User: The target is cytochrome c from Pseudomonadota: MRLITWTFIGLTLSASALAVGMKHGDKHSMQHGSHGDHQPSADARVEVVFPAKTYDETLASMREHLRAVDLVIASVADGDYEKAATAAEKGLGIGHQHGVDGLQSGHSYMPPAMLSFGSTMHMNARELVVTLRDAEVTGDVAKVMSALNSVTKQCVGCHDAYKLKRGD

The starting minibinder is: SNPYEEYSPETQAYFRAGDAAGEVMESDPDLSEDEILDRVIALLEKIAKKSSPKVRKHLNDYIKYYKKSRDAARAQ

Here is the predicted structure of the unmutated complex.
């Protein structure tokens, strides 16, 4: 017997703005949640200045990362885990780069958190490659999606916090 | 053992600097920018002393930049 439960949430919202503040008391139990860590407003991102050449190379690298993520997703959707692993290794792995040794020269201009996002993304991409190759045998798509998310979380974290400015 | 031995000196420095930054950020989320930079610099200086000359050269680039950033944060 299938149980189909339809729950219509009443859309009535009560403006019972009971002045919760009436018990604030001086205690400064005030919420410091006004720091806006969950809602960017007016572009609260921190500006990071890169030299012009490094800026251009970084933007090109970001396009390559996005292209690699897209190819991973498309390959997994096709059931081709080896193609996905190759895409992740080539496009998200360290050493596939345009600089000396394949590493971007801009890393020494990054604030600590920005640097950590990038290095963690590359390390998680190595784990993603392993997970994708294992999925050739296991077929464990849920594990693949989790590993991919561990990579893309770093992308989102950095892009939510920082913006680049082209220096001279 | 060096988990990054297979990489170029520049890449080893990159991963070492990222590890140091991540460790500091995880240790205390309430640190000010100045305090974060102080701790990252201290970790990188320790790592640089134990690193090969080529890796140390690249780590010194991170240290130099972070010292400038810290001095700017302190000056307001």
């Amino acid at each position: 017997m299938r149980l189909i439960t339809w729950t219509f949430i009443g859309l009535t919202l009560s403006a019972s703005a009971l002045a919760v503040g009436m018990k604030h008391g001086d205690k400064h139990s005030m919420q410091h949640g006004s720091h806006g860590d969950h809602q960017p407003s007016a572009d609260a991102r921190v500006e990071v200045v890169f030299p012009a050449k490094t800026y251009d190379e970084t933007l090109a690298s970001m396009r390559e990362h996005l292209r690699a993520v897209d190819l991973v997703i498309a390959s997994v959707a096709d059931g081709d885990y080896e193609k996905a692993a190759t895409a992740a290794e080539k496009g998200l792995g360290i050493g596939h780069q345009h600089g000396v040794d394949g590493l971007q020269s801009g890393h020494s201009y990054m604030p600590p958190a920005m640097l950590s996002f990038g290095s963690t993304m590359h390390m998680n991409a190595r784990e993603l490659v392993v997970t994708l190759r294992d999925a050739e045998v296991t077929g464990d798509v849920a594990k693949v999606m989790s590993a991919l998310n561990s990579v893309t979380k770093q992308c989102v974290g950095c892009h939510d916090a920082y913006k680049l400015k082209r220096g001279d | 053992s060096n988990p990054y031995e297979e990489y170029s000196p520049e890449t080893q420095a990159y991963f070492r600097a990222g590890d140091a930054a991540g460790e500091v950020m995880e240790s205390d989320p309430d640190l000010s920018e100045d305090e974060i930079l102080d701790r990252v610099i201290a970790l990188l200086e320790k790592i640089a002393k134990k690193s090969s000359p080529k890796v140390r050269k690249h780590l010194n680039d991170y240290i130099k930049y972070y010292k400038k950033s810290r001095d700017a944060a302190r000056a307001q």

Expert: All structures and binding outcomes here are computational predictions, and none has been measured.

User: What happens with the binder edits glutamate 10 to aspartate, alanine 21 to isoleucine and tyrosine 65 to arginine?

Expert: Predicted affinity is far lower, and the binder cannot be placed reliably. Tyr65 lies against target Ser108 and Tyr109, so losing its ring may hurt, though no edit is isolated.

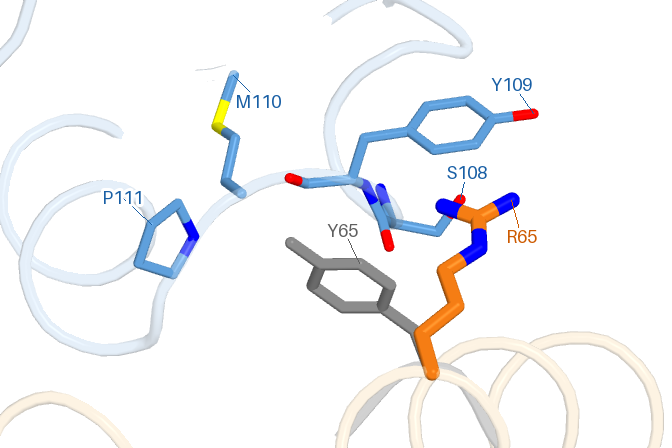
Tyrosine 65 to arginine, overlaid on the earlier pose, with the old side chain gray, the new orange, and target Ser108 and Tyr109 blue. Here and below, any dashes link polar atoms that lie close in one sampled model; the text goes by what most predictions agree on, which may be fewer bonds.

User: And threonine 11 to glutamate with aspartate 61 to asparagine?

Expert: A predicted gain, making this the template. Glu11 keeps threonine's contact with target Ile94 and also reaches Leu103, while binder Glu10 no longer sits near the like charge of target Asp101. Position 61 still only grazes the target.

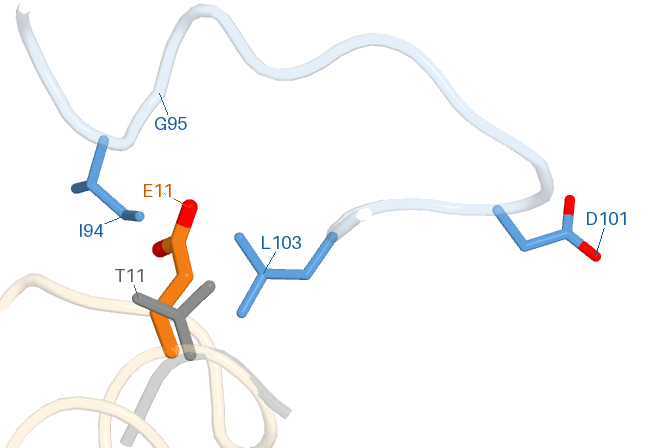
Threonine 11 to glutamate beside target Ile94 and Leu103.

User: Glycine 22 to alanine, isoleucine 36 to glutamate and arginine 39 to lysine?

Expert: Computed binding goes down sharply, leaving no dependable pose. Ile36 rests on target Pro112 in the template, and the other positions contribute little contact, but the cause is unclear.

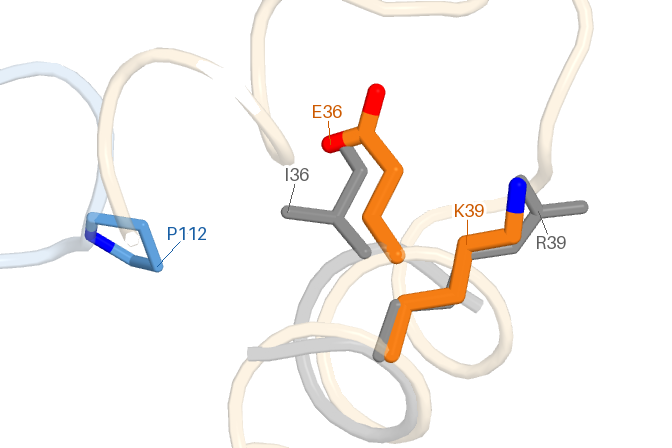
Isoleucine 36 to glutamate and arginine 39 to lysine on the earlier pose, with target Pro112.

User: Glutamate 6 to arginine and glutamate 11 to aspartate?

Expert: These are predicted to destabilize the complex greatly. A salt bridge to target Arg126 becomes a meeting of positive charges, and the shorter Asp11 no longer packs against target Leu103.

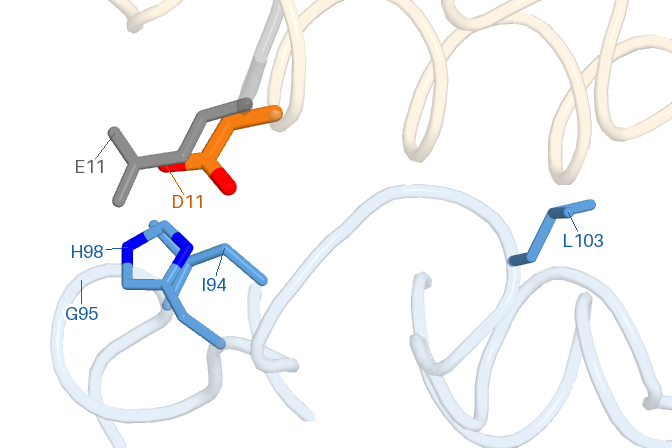
Glutamate 11 to aspartate near target Ile94 and Leu103.

User: How about tyrosine 4 to phenylalanine, glutamate 10 to serine and tyrosine 14 to phenylalanine?

Expert: A large predicted loss. Both rings still pack, but Phe14 lacks the hydroxyl that hydrogen-bonds to the target backbone at Gly118 and Ser119. Ser10 also gives up target Leu103.

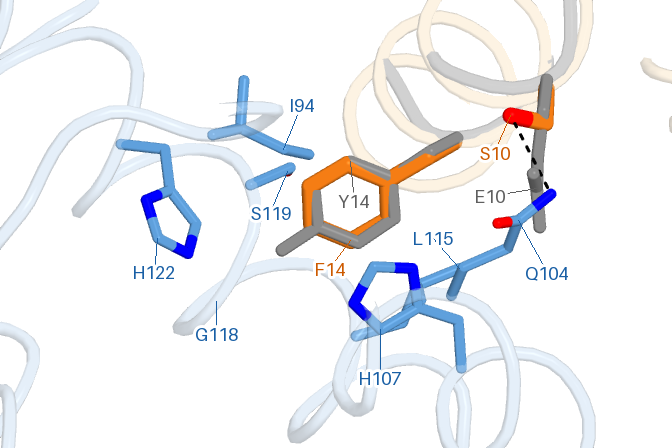
Tyrosine 14 to phenylalanine and glutamate 10 to serine, overlaid on the new pose, with target Gln104 and Ser119.

User: Tyrosine 4 to phenylalanine, glutamate 11 to methionine and phenylalanine 15 to histidine?

Expert: This design is much less likely to bind, by the model. His15 hydrogen-bonds to target Ser119 but loses His122, and Met11 loses target Leu103. The polar bond may not repay the missing packing.

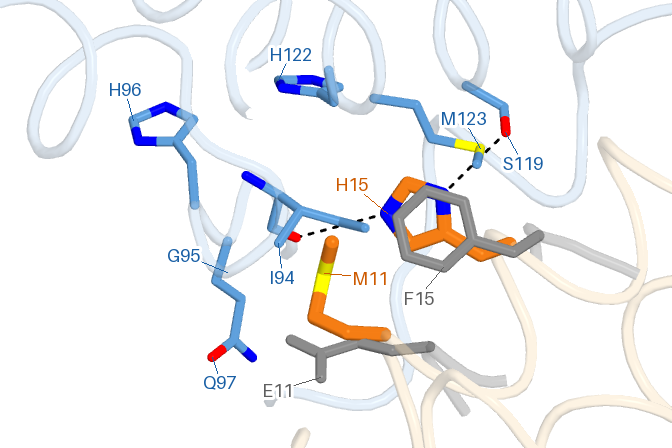
Phenylalanine 15 to histidine and glutamate 11 to methionine, with target Ile94, Ser119 and His122.

User: Glutamate 10 to tyrosine, glutamate 11 to isoleucine and tyrosine 66 to methionine?

Expert: Predicted affinity is much lower, although Tyr10 adds hydrogen bonds. Ile11 misses target Leu103, and Met66 forfeits tyrosine's bond to target Met110 and its packing on Pro111 and Pro112. Prolines often pair well with aromatic rings.

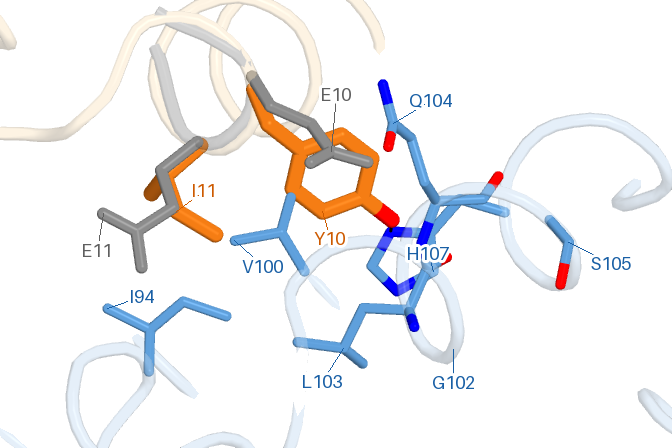
Glutamate 10 to tyrosine and glutamate 11 to isoleucine, with target Ile94, Leu103 and His107.

User: Tyrosine 14 to asparagine and phenylalanine 15 to leucine?

Expert: Computed binding drops steeply, and the pose becomes uncertain. The template's rings together cover target Ile94, Leu115, His122 and Met123, a surface probably too broad for these smaller replacements.

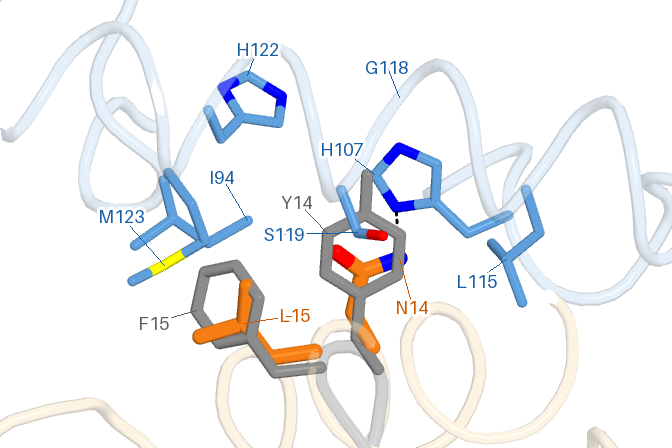
Tyrosine 14 to asparagine and phenylalanine 15 to leucine, with target Ile94 and His122.

User: What of glutamate 6 to aspartate and glycine 18 to alanine?

Expert: The predicted loss is large. The shorter Asp6 loses the bridge to target Arg126. Ala18 adds a methyl against target Leu115, perhaps displacing the binder, whose Tyr65 and Tyr66 lose contacts.

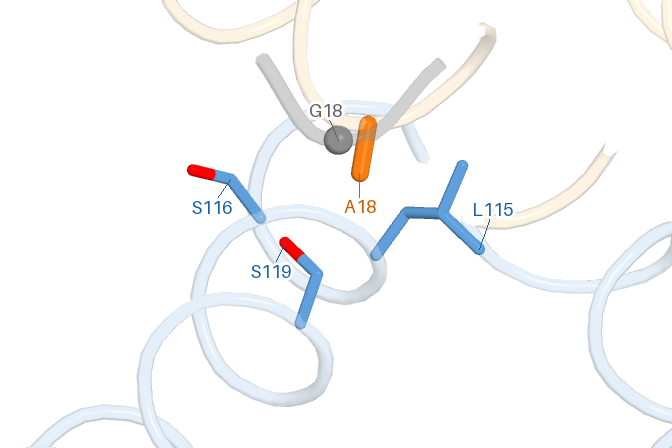
Glycine 18 to alanine by target Leu115, Ser116 and Ser119.

User: Alanine 21 to isoleucine, methionine 25 to leucine and alanine 73 to arginine?

Expert: Predicted affinity is higher, and this becomes the template. Ile21 extends from target Pro112 to Leu115 and Ser116, Leu25 stays on target Ala113, and Arg73 makes no lasting contact. The shifted pose adds hydrogen bonds to target Ser116 and Gln104. Fuller hydrophobic packing plausibly helps, though Ile21 also appears in the first design, so context matters.

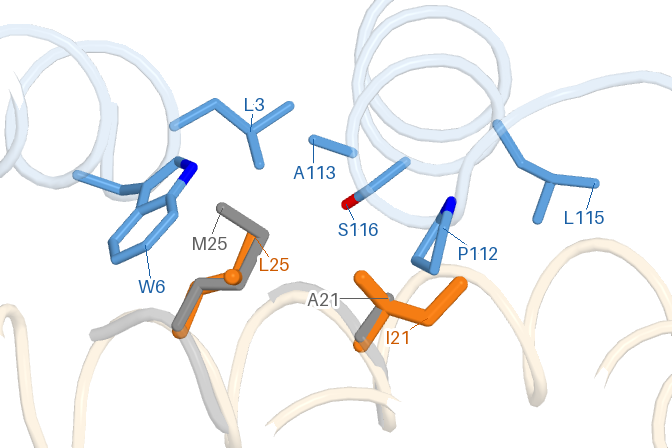
Alanine 21 to isoleucine and methionine 25 to leucine, overlaid on the new pose, with target Pro112, Ala113 and Leu115.

User: Aspartate 19 to phenylalanine and tyrosine 66 to tryptophan?

Expert: They are predicted to destabilize the complex strongly. Phe19 picks up target Leu3 and Trp66 adds target Leu115, but the binder moves, and its Glu10, Tyr14 and Ile36 lose contacts. The added bulk may disturb the fit.

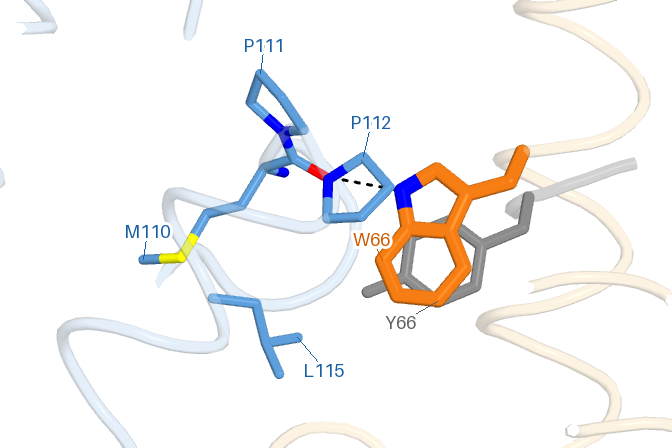
Tyrosine 66 to tryptophan near target Pro112 and Leu115.

User: Glutamate 26 to tyrosine and proline 29 to glutamate?

Expert: Computed binding falls a long way. Neither position holds the target before or after, so direct contacts do not explain it, although the pose moves.

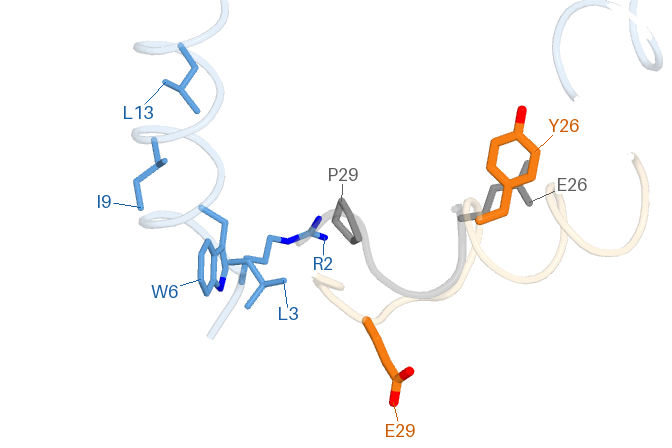
Glutamate 26 to tyrosine and proline 29 to glutamate, with target Leu3 and Trp6.

User: Glutamate 6 to proline, tyrosine 7 to arginine and glutamine 76 to asparagine?

Expert: By the model, this is far less likely to bind. The binder's loop releases target Arg126 and Ile94, plausibly because it has lost both its acid and the Tyr7 ring. Position 76 stays off the interface.

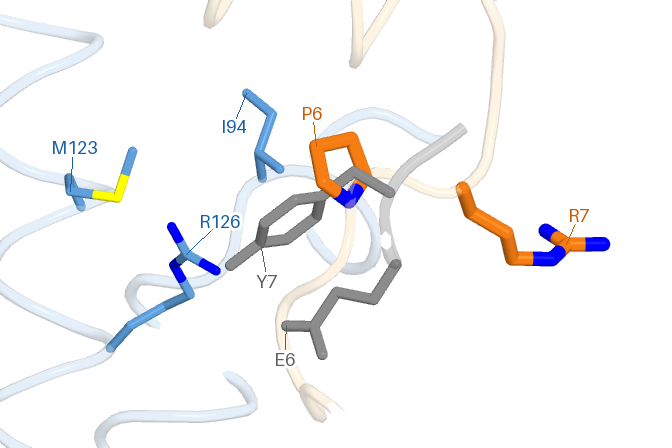
Tyrosine 7 to arginine and glutamate 6 to proline, with target Ile94 and Arg126.

User: Glutamate 10 to proline, phenylalanine 15 to tyrosine and leucine 37 to tyrosine?

Expert: Predicted affinity is lower. Both tyrosines keep their predecessors' partners, but Pro10 cannot reproduce glutamate's hydrogen bonds to the target backbone at Leu103 and Gln104, a likely cost.

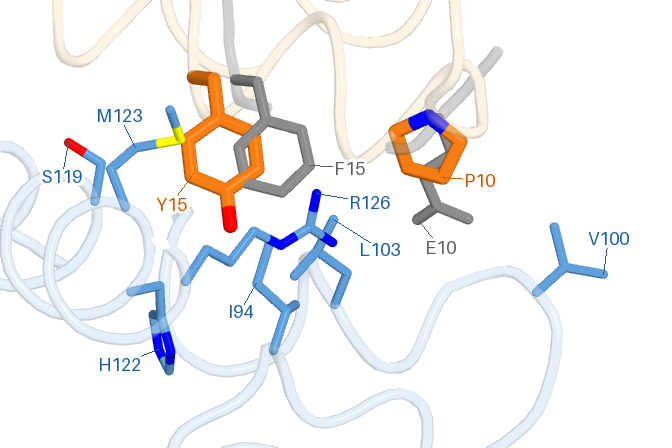
Phenylalanine 15 to tyrosine and glutamate 10 to proline, with target Leu103 and Met123.

User: Glutamate 10 to asparagine, glutamate 11 to tryptophan and leucine 25 to tyrosine?

Expert: A predicted loss. Trp11 gains target Leu103 and His122, and Tyr25 keeps target Ala113, but Asn10 drops those same backbone bonds. Binder Tyr14 also slips off target Ile94.

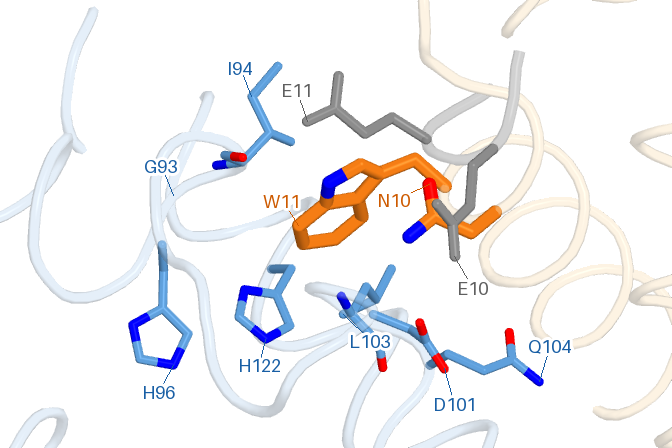
Glutamate 11 to tryptophan and glutamate 10 to asparagine, with target Ile94, Leu103 and His122.

User: Glutamate 11 to aspartate, histidine 58 to tyrosine and asparagine 61 to aspartate?

Expert: Computed binding goes down heavily. Asp11 only brushes target Ile94, and binder positions 58 and 61 lose their hydrogen bonds to target Gln104. The edits' separate shares are unknown.

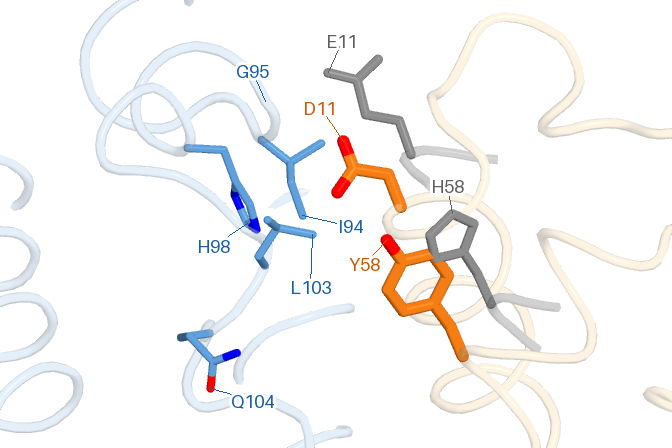
Glutamate 11 to aspartate and histidine 58 to tyrosine, with target Ile94 and Gln104.

User: Glycine 22 to alanine, isoleucine 36 to glutamate and histidine 58 to tyrosine?

Expert: This is predicted to stabilize the complex and becomes the template. Tyr58 preserves histidine's packing and backbone bond with target Gln104, Ala22 merely skims target Ser116, and Glu36 leaves target Pro112. Binder Glu11 gains a hydrogen bond to target His98, which may explain the improvement. Each edit also occurs in a losing design, so its value appears to depend on the surrounding sequence.

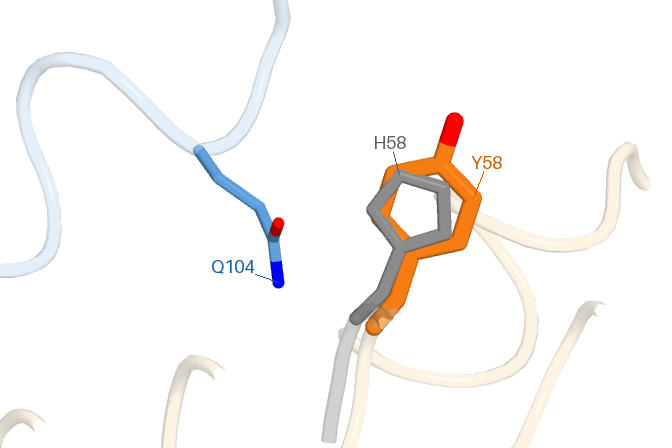
Histidine 58 to tyrosine beside target Gln104.

User: Glycine 18 to tyrosine and tyrosine 66 to threonine?

Expert: A large predicted loss, with no trustworthy pose. Gly18 sits close enough for its backbone to hydrogen-bond to target Ser116, probably leaving no room for a ring. Thr66 also removes the ring resting on target Pro112.

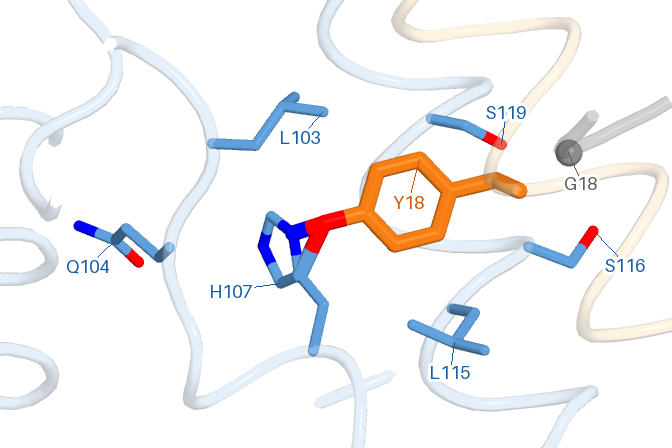
Glycine 18 to tyrosine, with target Leu115, Ser116 and Ser119.

User: Which design is best overall?

Expert: The template that adds Ala22, Glu36 and Tyr58 to the earlier Glu11, Asn61, Ile21, Leu25 and Arg73. Its predicted affinity is far higher than the start's, and its interface is modelled confidently.

Its sequence is: SNPYEEYSPEEQAYFRAGDAIAEVLESDPDLSEDEELDRVIALLEKIAKKSSPKVRKYLNNYIKYYKKSRDARRAQ

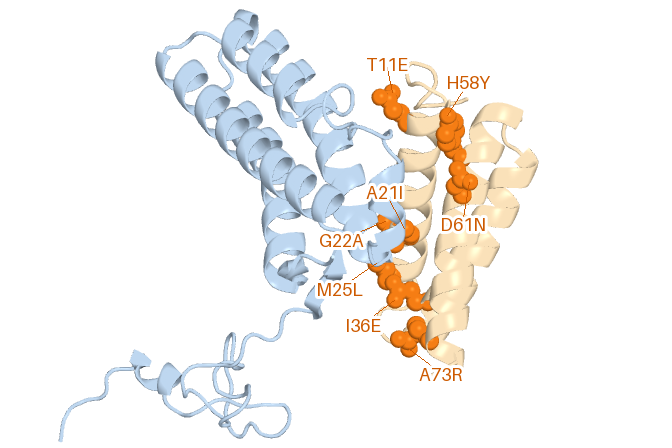
The final complex, target pale blue and binder pale orange, with side chains changed from the start as orange spheres.

User: What does this target want from a binder?

Expert: The predictions favor an aromatic center: binder Tyr14 and Phe15 over target Ile94 and His122, with the tyrosine hydroxyl bonding to the target backbone. Around it, they favor glutamate's reach, with Glu6 at target Arg126, Glu10 at the backbone of target Leu103 and Gln104, and Glu11 at target Ile94 and His98. Binder Tyr7, Tyr62, Tyr65 and Tyr66 supply further rings, Ile21 and Leu25 add hydrophobic packing around target Pro112 and Ala113, and Asn61 offers a neutral amide to target Gln104.

They disfavor shortening those glutamates, placing positive charge near target Arg126, enlarging binder Gly18 and replacing the interface tyrosines. Because every design combines edits, these preferences remain inferences.